# Fitting an antibody to the strands of a T9SS sorting domain protein

The surface this antibody covers is a set of β-strands and adjoining loops, where hydrophobic side chains lie among polar and positively charged ones. It belongs to a T9SS type A sorting domain-containing protein from an unclassified Flavobacterium. All structures and binding outcomes here are computed predictions, not measurements.

Target sequence: KVCSLTVPGLAKEQTITKNIVDFKAVAYPNPFAENFKLDVNTSSEEVIKVSVYDMIGKQVEQRQINVSDVASFEVGSGYPSGVYNVIVTQGENTQTLRVIKR

Starting antibody Fv: VH: QVQLQQSGAELARPGASVKLSCKASGYTDTDYIMQWLKQRPGQGLEWIGAIDMEFGESKFTQKFKDKATLTADKSSTTAYMQLSSLASEDSAVYYCAREDYTTQTLDYWGQGTTLTVSS VL: QAVVTQESALTTSPGETVTLTCRSSTGAVIKGGIINWVQEKPDHLFTGLIGGTYNRVPGVPARFSGSLIGDKAALIITGAQTEDEAIYFCALQLLATAVFGGGTKLTVL

The predicted pose of the binder on its target:
């Protein structure tokens, strides 16, 4: 090769991986009265783990959901009023949301 | 629009207790969490704890769980922090800061209250 | 336990872009940590700038933005101004972790 670069096929992994969308989760409604839902923007098909903690750090719920099931996911029914931390994990991506039950 | 007005400077002796206040005034339209912080001379900021102003639930860092008590009076929009068993290391400036729980920002800060513990 | 590390000092010039970084010893910054950036000006005047890693506090100039770069949180000041000379703290909270970094003194010459 004139420019000492690797053959064209060697750049294959870089191009494909650049189409991965940033991981972002949003909980709604917030505050919530009955339950809340998640909107998760992701291009990964890995299972989404949702762990809910109360303000003092006690885990109150843990769910695992498939990406295809996010639209029907609901959580928070029967929780006492208060502040909760919701840790949403997919593979190595993690985001913490703060939600309020009223 | 929101202002956080903290109580005035305190001078205390070792072993005493003090109750500091942080009053929110101006228009506010949302639920919020009040954070409390400590800054000793020449040092950075240190988290103490937080209180949910609507429901009164509070949380503390391990260092402060036996030192501080947080309470809230929703009707006057005032948060309180009581520090007990005062010692020289409790001399510091104490701040309250409001957290907007949806954006997770510390959007408004009090002016600080200076506590001096000396014998 | 967890340590949050920031540059001790940075120098920039008016109009330049400067990036302040924030890294935790536990990796919590990229593992769901709630990141706040706070500005301290003379006479202990504290102003929140960014929370939730990305969210600008209302009224904060648009030249301030938050992001993640590698394993660090970043405060980016695009087109620094002389009034931006201040100390900038990174604050990290995740479950049992609640800590401030030591602060970065930004000088604008």
């Amino acid at each position: 090769k004139v420019c000492s670069l690797t053959v064209p096929g060697l750049a294959k992994e870089q191009t494909i991986t650049k189409n991965i969308v940033d991981f972002k989760a949003v909980a709604y409604p917030n505050p919530f009265a009955e339950n809340f839902k998640l909107d998760v923007n992701t291009s990964s098909e890995e299972v989404i783990k949702v762990s809910v903690y109360d303000m003092i750090g006690k885990q109150v719920e843990q769910r695992q959901i498939n990406v295809s099931d996010v639209a029907s996911f609901e959580v928070g029914s029967g929780y006492p009023s208060g502040v909760y931390n919701v840790i949403v994990t997919q593979g190595e991506n993690t985001q913490t949301l703060r939600v309020i039950k009223r | 629009q929101v202002q956080l007005q903290q109580s005035g400077a305190e001078l205390a002796r070792p072993g005493a207790s003090v109750k500091l206040s942080c009053k929110a005034s101006g228009y506010t339209d949302t639920d919020y969490i009040m954070q409390w912080l400590k800054q000793r001379p020449g040092q950075g900021l240190e988290w103490i704890g937080a209180i949910d102003m609507e429901f009164g639930e509070s949380k503390f860092t391990q260092k402060f769980k036996d030192k501080a008590t947080l309470t809230a009076d929703k009707s006057s929009t005032t948060a309180y922090m009581q520090l007990s068993s005062l010692a020289s290391e409790d001399s510091a400036v104490y701040y309250c800061a409001r957290e907007d729980y949806t954006t997770q920002t510390l959007d408004y800060w009090g002016q600080g209250t200076t506590l001096t513990v000396s014998s | 336990q967890a340590v949050v590390t920031q540059e001790s000092a940075l120098t920039t010039s008016p109009g330049e872009t400067v990036t302040l970084t924030c890294r935790s010893s536990t990796g919590a910054v990229i593992k769901g940590g709630i990141i706040n950036w706070v500005q301290e000006k003379p006479d202990h005047l504290f102003t929140g700038l960014i929370g939730g890693t990305y969210n600008r506090v209302p009224g904060v100039p648009a030249r301030f933005s938050g992001s993640l770069i590698g394993d660090k949180a970043a405060l980016i000041i695009t087109g620094a101004q002389t009034e931006d000379e201040a100390i900038y703290f990174c604050a990290l909270q995740l479950l049992a972790t609640a800590v401030f970094g030591g602060g970065t003194k930004l000088t604008v010459l």

Numbering runs sequentially along each chain. Antibody residues are marked heavy or light, and each variant is compared with its parent, the best design so far.

## Contacts along the strand bearing T96 and R98

The first variant, light G32I, ranks worse than the starting design. In the parent, this CDR-L1 glycine hydrogen-bonds through its backbone to target T96, whereas the variant has no reliable predicted pose. Glycine permits close approaches and backbone angles that a branched side chain may prevent.

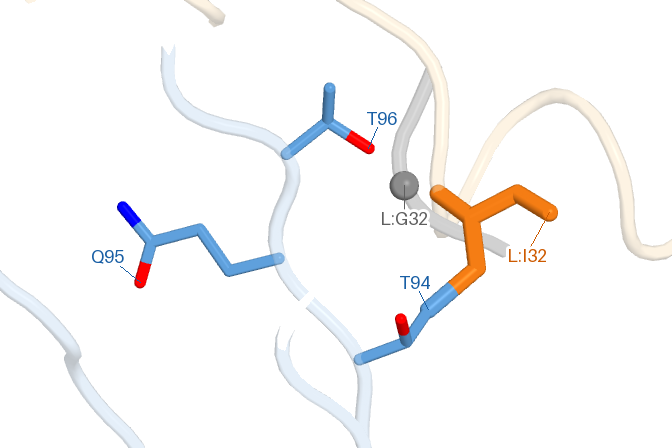
Light G32I beside target T94, Q95 and T96, with the old side chain gray, the new one orange and target residues blue. The close-ups each come from a single predicted structure, whose polar contacts are dashed; the text follows the consensus of the predictions, so the two can differ.

Heavy E99G, in CDR-H3, ranks worse. The glutamate forms a salt bridge with target R98, and glycine has no charge to offer in its place. The variant's position on the target is uncertain.

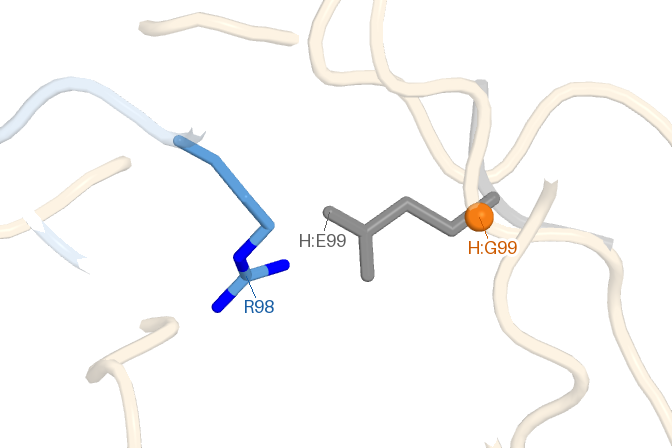
Heavy E99G laid onto the parent's pose, near target R98.

With heavy E99I the ranking is also worse. Isoleucine supplies bulk but cannot form the salt bridge, and no convincing complex emerges. Together, the two substitutions suggest that the negative charge facing target R98 matters more than filling the space.

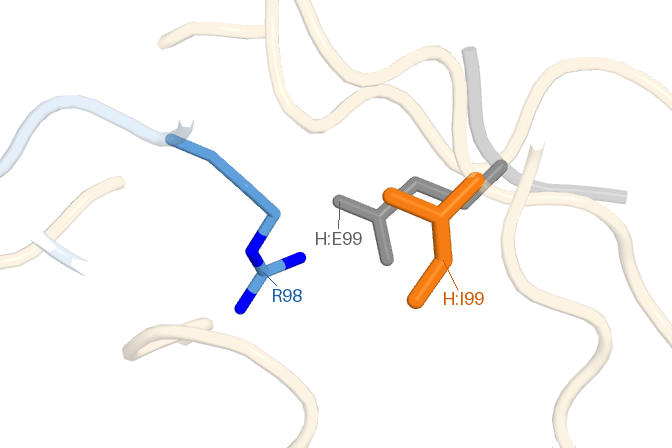
Heavy E99I laid onto the parent's pose, near target R98.

Pairing light L94F with light L95G gives a far worse ranking. In the parent's CDR-L3, light L94 only grazes target I87 and T96, while light L95 rests against target Y53 and I87. The variant has no dependable pose. Removing a hydrophobic contact and crowding in a ring could each hurt, and their effects cannot be separated here.

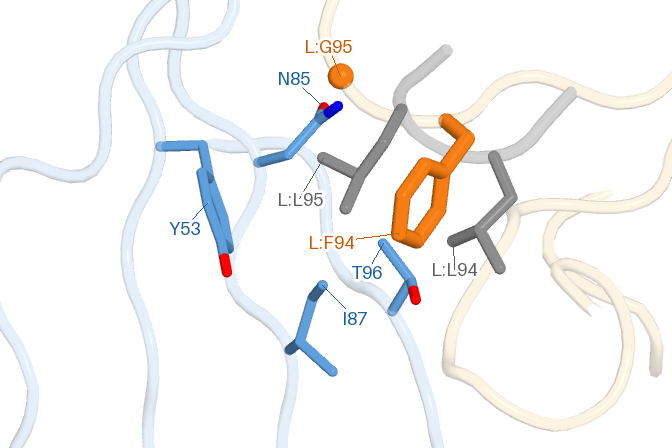
Light L94F and L95G with target Y53, N85, I87 and T96.

Light G32D ranks worse. The model no longer settles on a pose, so the glycine's hydrogen bond to target T96 cannot be traced. Aspartate differs sharply from isoleucine, which suggests that the difficulty lies in giving up glycine at all.

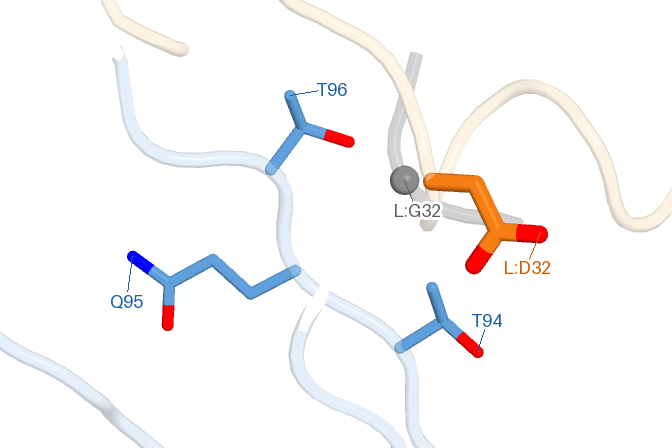
Light G32D laid onto the parent's pose, beside target T94, Q95 and T96.

## Around V83 and I100

Heavy I33V, which removes one carbon from a CDR-H1 side chain, ranks worse. The isoleucine makes only glancing contact with target V83 and R98, and the valine variant cannot be placed with confidence. Such slight contacts do not readily explain the result.

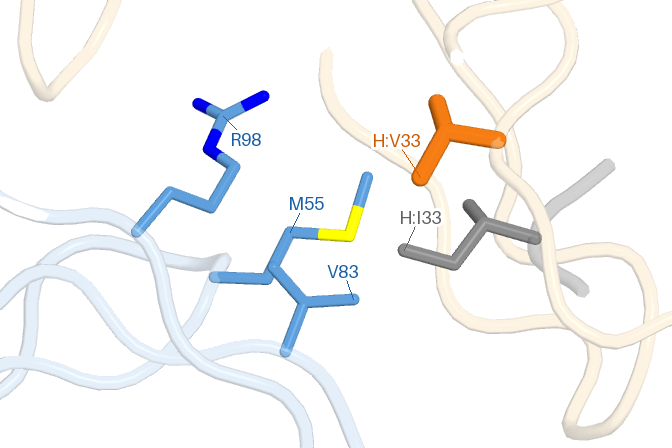
Heavy I33V near target M55, V83 and R98.

Heavy D52G, in CDR-H2, ranks far better and becomes the parent. The aspartate lay against target V83, while the glycine merely brushes target M55. Nearby, heavy E57 gains packing against target G82 and V83 and a hydrogen bond to the V83 backbone. A carboxylate is a poor partner for a hydrophobic valine, and removing it probably relieves that mismatch while letting the loop settle closer.

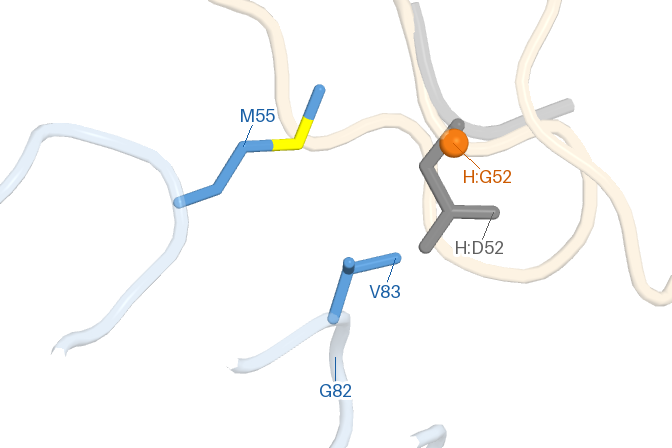
Heavy D52G with target M55, G82 and V83.

On this new parent, heavy Y101K ranks far worse. The CDR-H3 tyrosine lies against target R98 and I100, and the lysine variant lacks a trustworthy pose. A positive charge plausibly suits neither the arginine nor the hydrophobic isoleucine.

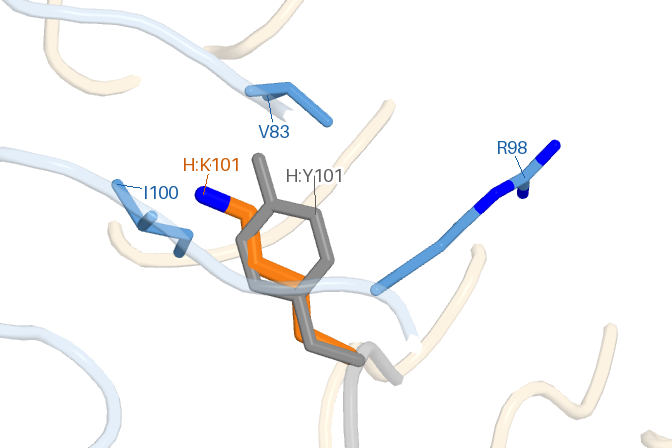
Heavy Y101K laid onto the parent's pose, with target V83, R98 and I100.

The combination of heavy I33V and light G32L ranks far worse. In this parent, heavy I33 packs against target V83 and R98, and light G32 keeps its backbone hydrogen bond to target T96. The variant's binding geometry is unresolved. Both positions have already proved sensitive, so either mutation or both may be responsible.

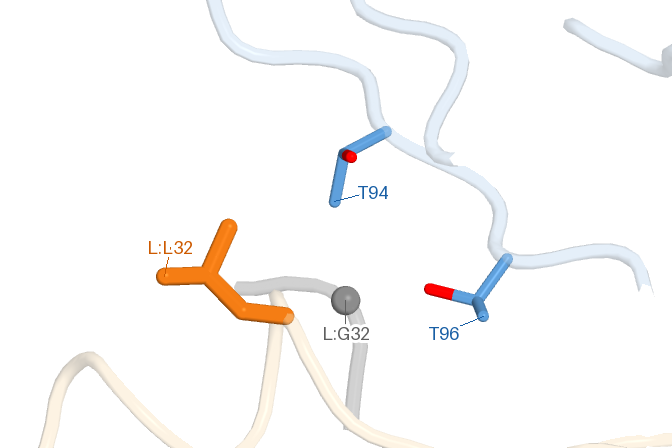
Light G32L beside target T94 and T96.

Heavy Y101L together with light Y54S ranks better, and both mutations carry forward into the next parent. Leucine preserves the tyrosine's packing against target R98 and I100, suggesting that a nonpolar side chain serves here without a ring. Light position 54, in CDR-L2, has no consistent target contact before or after.

Elsewhere, heavy D29 replaces heavy D31 as a salt-bridge partner of target R102. Heavy E54 gains packing against that arginine, as light L95 does against target N85, and heavy K59 no longer sits near the like charge of target R98. These shifts may contribute, but neither mutation can be credited alone.

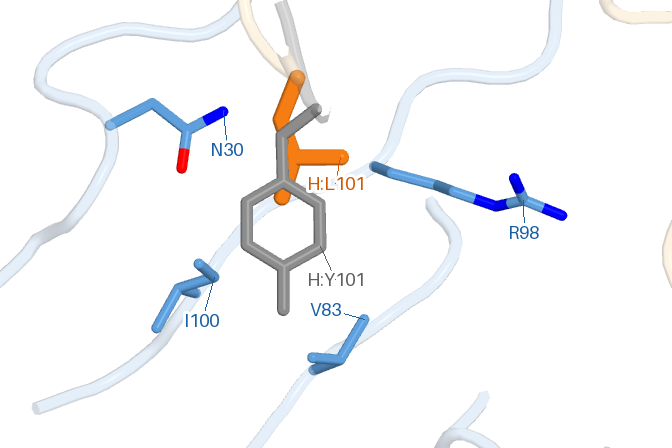
Heavy Y101L with target N30, V83, R98 and I100.

## The R102 end and the T96 backbone

The variant carrying heavy F55V and light A96G ranks worse. In CDR-H2, the phenylalanine covers target S81 and R102, whereas the smaller valine meets target G82 and I100. Light position 96, in CDR-L3, goes from no steady contact to grazing target N85 and R98. Heavy L101 gains contact with target N30, but heavy D29 loses its salt bridge and heavy E57 its packing on target G82 and V83. Those losses may outweigh the gains, though the responsible mutation is unclear.

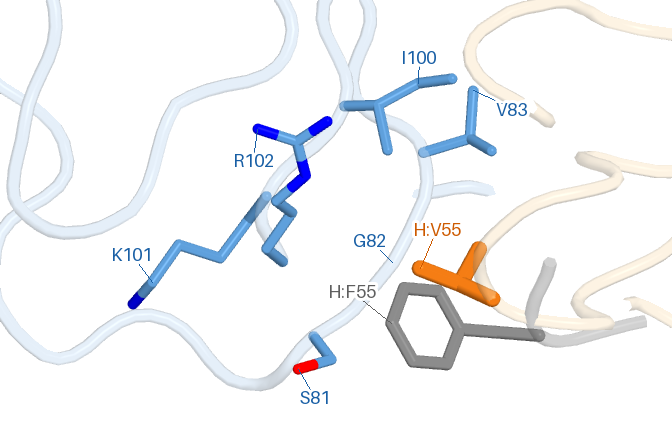
Heavy F55V with target S81, G82, V83, I100, K101 and R102.

Heavy G52A with light G32I ranks far worse. The alanine still brushes target V83 but no longer M55. Light G32 makes two hydrogen bonds to target T96 in this parent, and isoleucine loses the one joining backbone to backbone. Heavy F55 gains contact with target I100, while heavy E54 loses its packing on target R102 and heavy E57 its packing on target G82. Enlarging both glycines seems to disturb the fit at separate places.

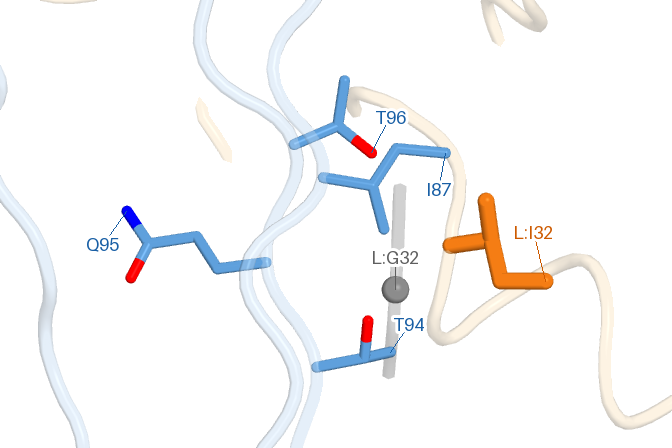
Light G32I with target I87, T94, Q95 and T96.

Heavy L101K ranks far worse. Unlike leucine, the lysine does not pack against target R98, lying instead against target N30, P31 and I100, as charge repulsion might dictate. Heavy D29 and E54 lose their contacts with target R102, and heavy D31 leaves target P31. Lysine thus fares poorly whether it replaces tyrosine or leucine.

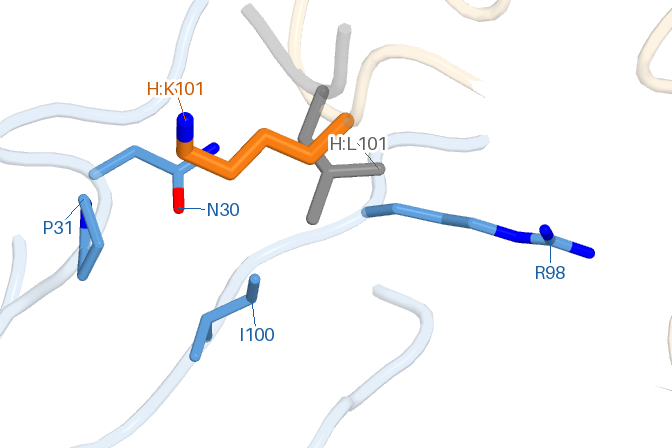
Heavy L101K with target N30, P31, R98 and I100.

Alone on this parent, light G32I ranks worse. Isoleucine adds packing against target T94 and retains one hydrogen bond to target T96, but the backbone-to-backbone bond again disappears. The extra packing apparently does not compensate. The drop is smaller than with heavy G52A included, implying that the alanine added to that penalty.

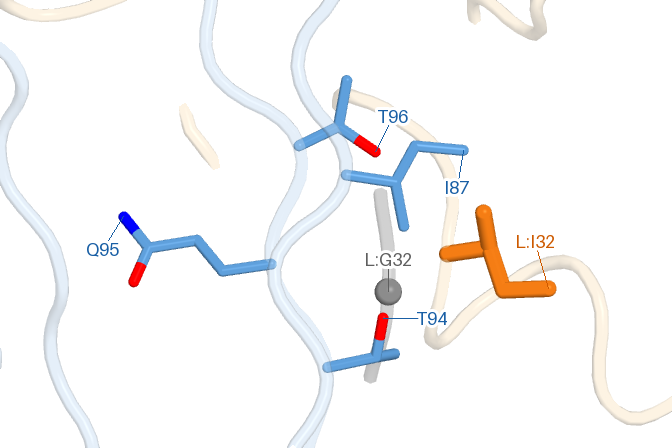
Light G32I alone, beside target I87, T94, Q95 and T96.

Combined, heavy G52A and heavy F55V rank about level with the parent, which is retained. Alanine trades glycine's faint contacts with target M55 and V83 for packing on target I100, and valine again shifts from target S81 and R102 to G82 and I100. Heavy E54 gains contact with target P31, and light L95 gains a backbone hydrogen bond to target N85. Against this, heavy D29 loses its salt bridge, heavy E57 its packing on target V83, and heavy L101 its packing on target R98. The exchanges appear to balance, so the cost of alanine seems to depend on its neighbors.

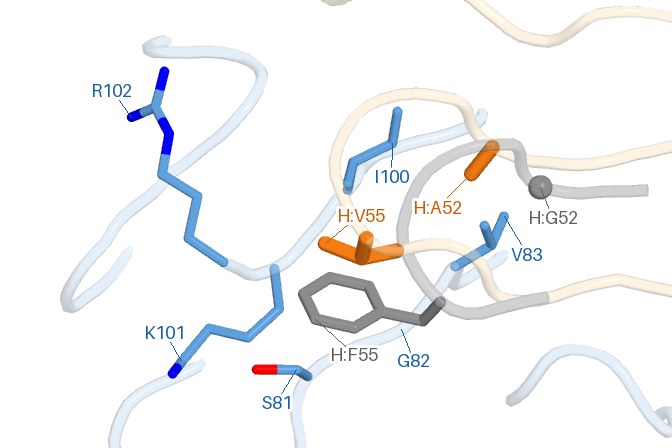
Heavy G52A and F55V with target S81, G82, V83, I100, K101 and R102.

Shortening a CDR-H3 side chain with heavy Q104N gives a worse ranking. Glutamine hydrogen-bonds to the backbone of target T96, while asparagine only skims target T96 and R98. Heavy I33 gains packing on target R98, but the amide, one carbon shorter, probably cannot reach its former partner.

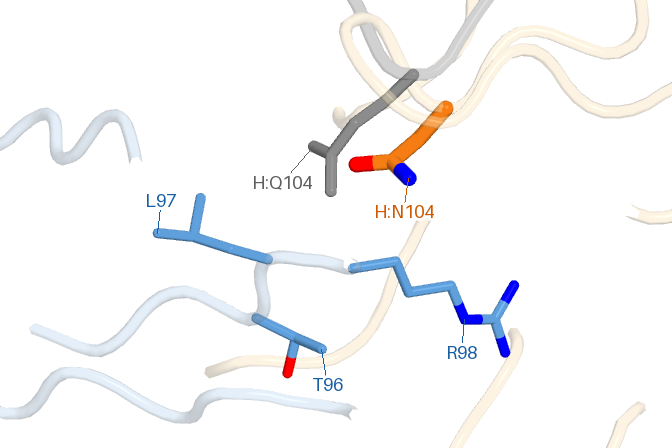
Heavy Q104N with target T96, L97 and R98.

## What the target wants from a binder

The best design carries heavy D52G, heavy Y101L and light Y54S. It ranks far better than the start, and its interface is predicted with confidence.

Final sequence: VH: QVQLQQSGAELARPGASVKLSCKASGYTDTDYIMQWLKQRPGQGLEWIGAIGMEFGESKFTQKFKDKATLTADKSSTTAYMQLSSLASEDSAVYYCAREDLTTQTLDYWGQGTTLTVSS VL: QAVVTQESALTTSPGETVTLTCRSSTGAVIKGGIINWVQEKPDHLFTGLIGGTSNRVPGVPARFSGSLIGDKAALIITGAQTEDEAIYFCALQLLATAVFGGGTKLTVL

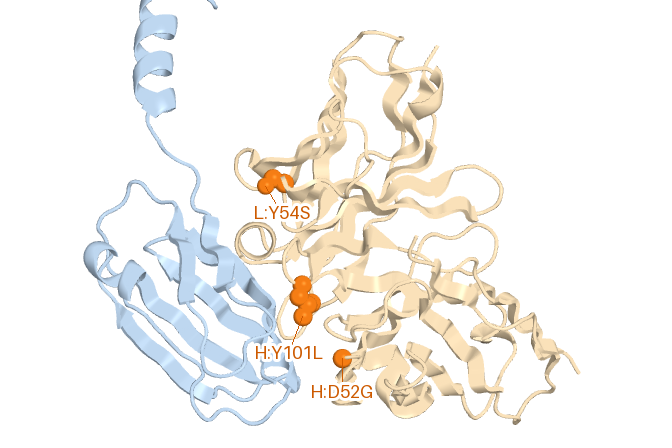
The final complex, with the target pale blue, the antibody pale orange and side chains that differ from the start as orange spheres.

The predictions favor close hydrogen bonding to target T96, through glycine at light 32 and the full reach of glutamine at heavy 104. Target R98 is best met by a negative charge at heavy 99 and an uncharged side chain such as leucine at heavy 101, which also covers target I100. Near target V83, they favor isoleucine at heavy 33 and glycine at heavy 52, with heavy E57 bonding to the target backbone.

The best design also places heavy D29, E54 and F55 around target R102, and light L95 on target Y53, N85 and I87, although none of these was tested alone. The changes to avoid, by these predictions, are a side chain at light 32, aspartate at heavy 52, lysine at heavy 101, loss of the charge at heavy 99, and shortening at heavy 33 or 104.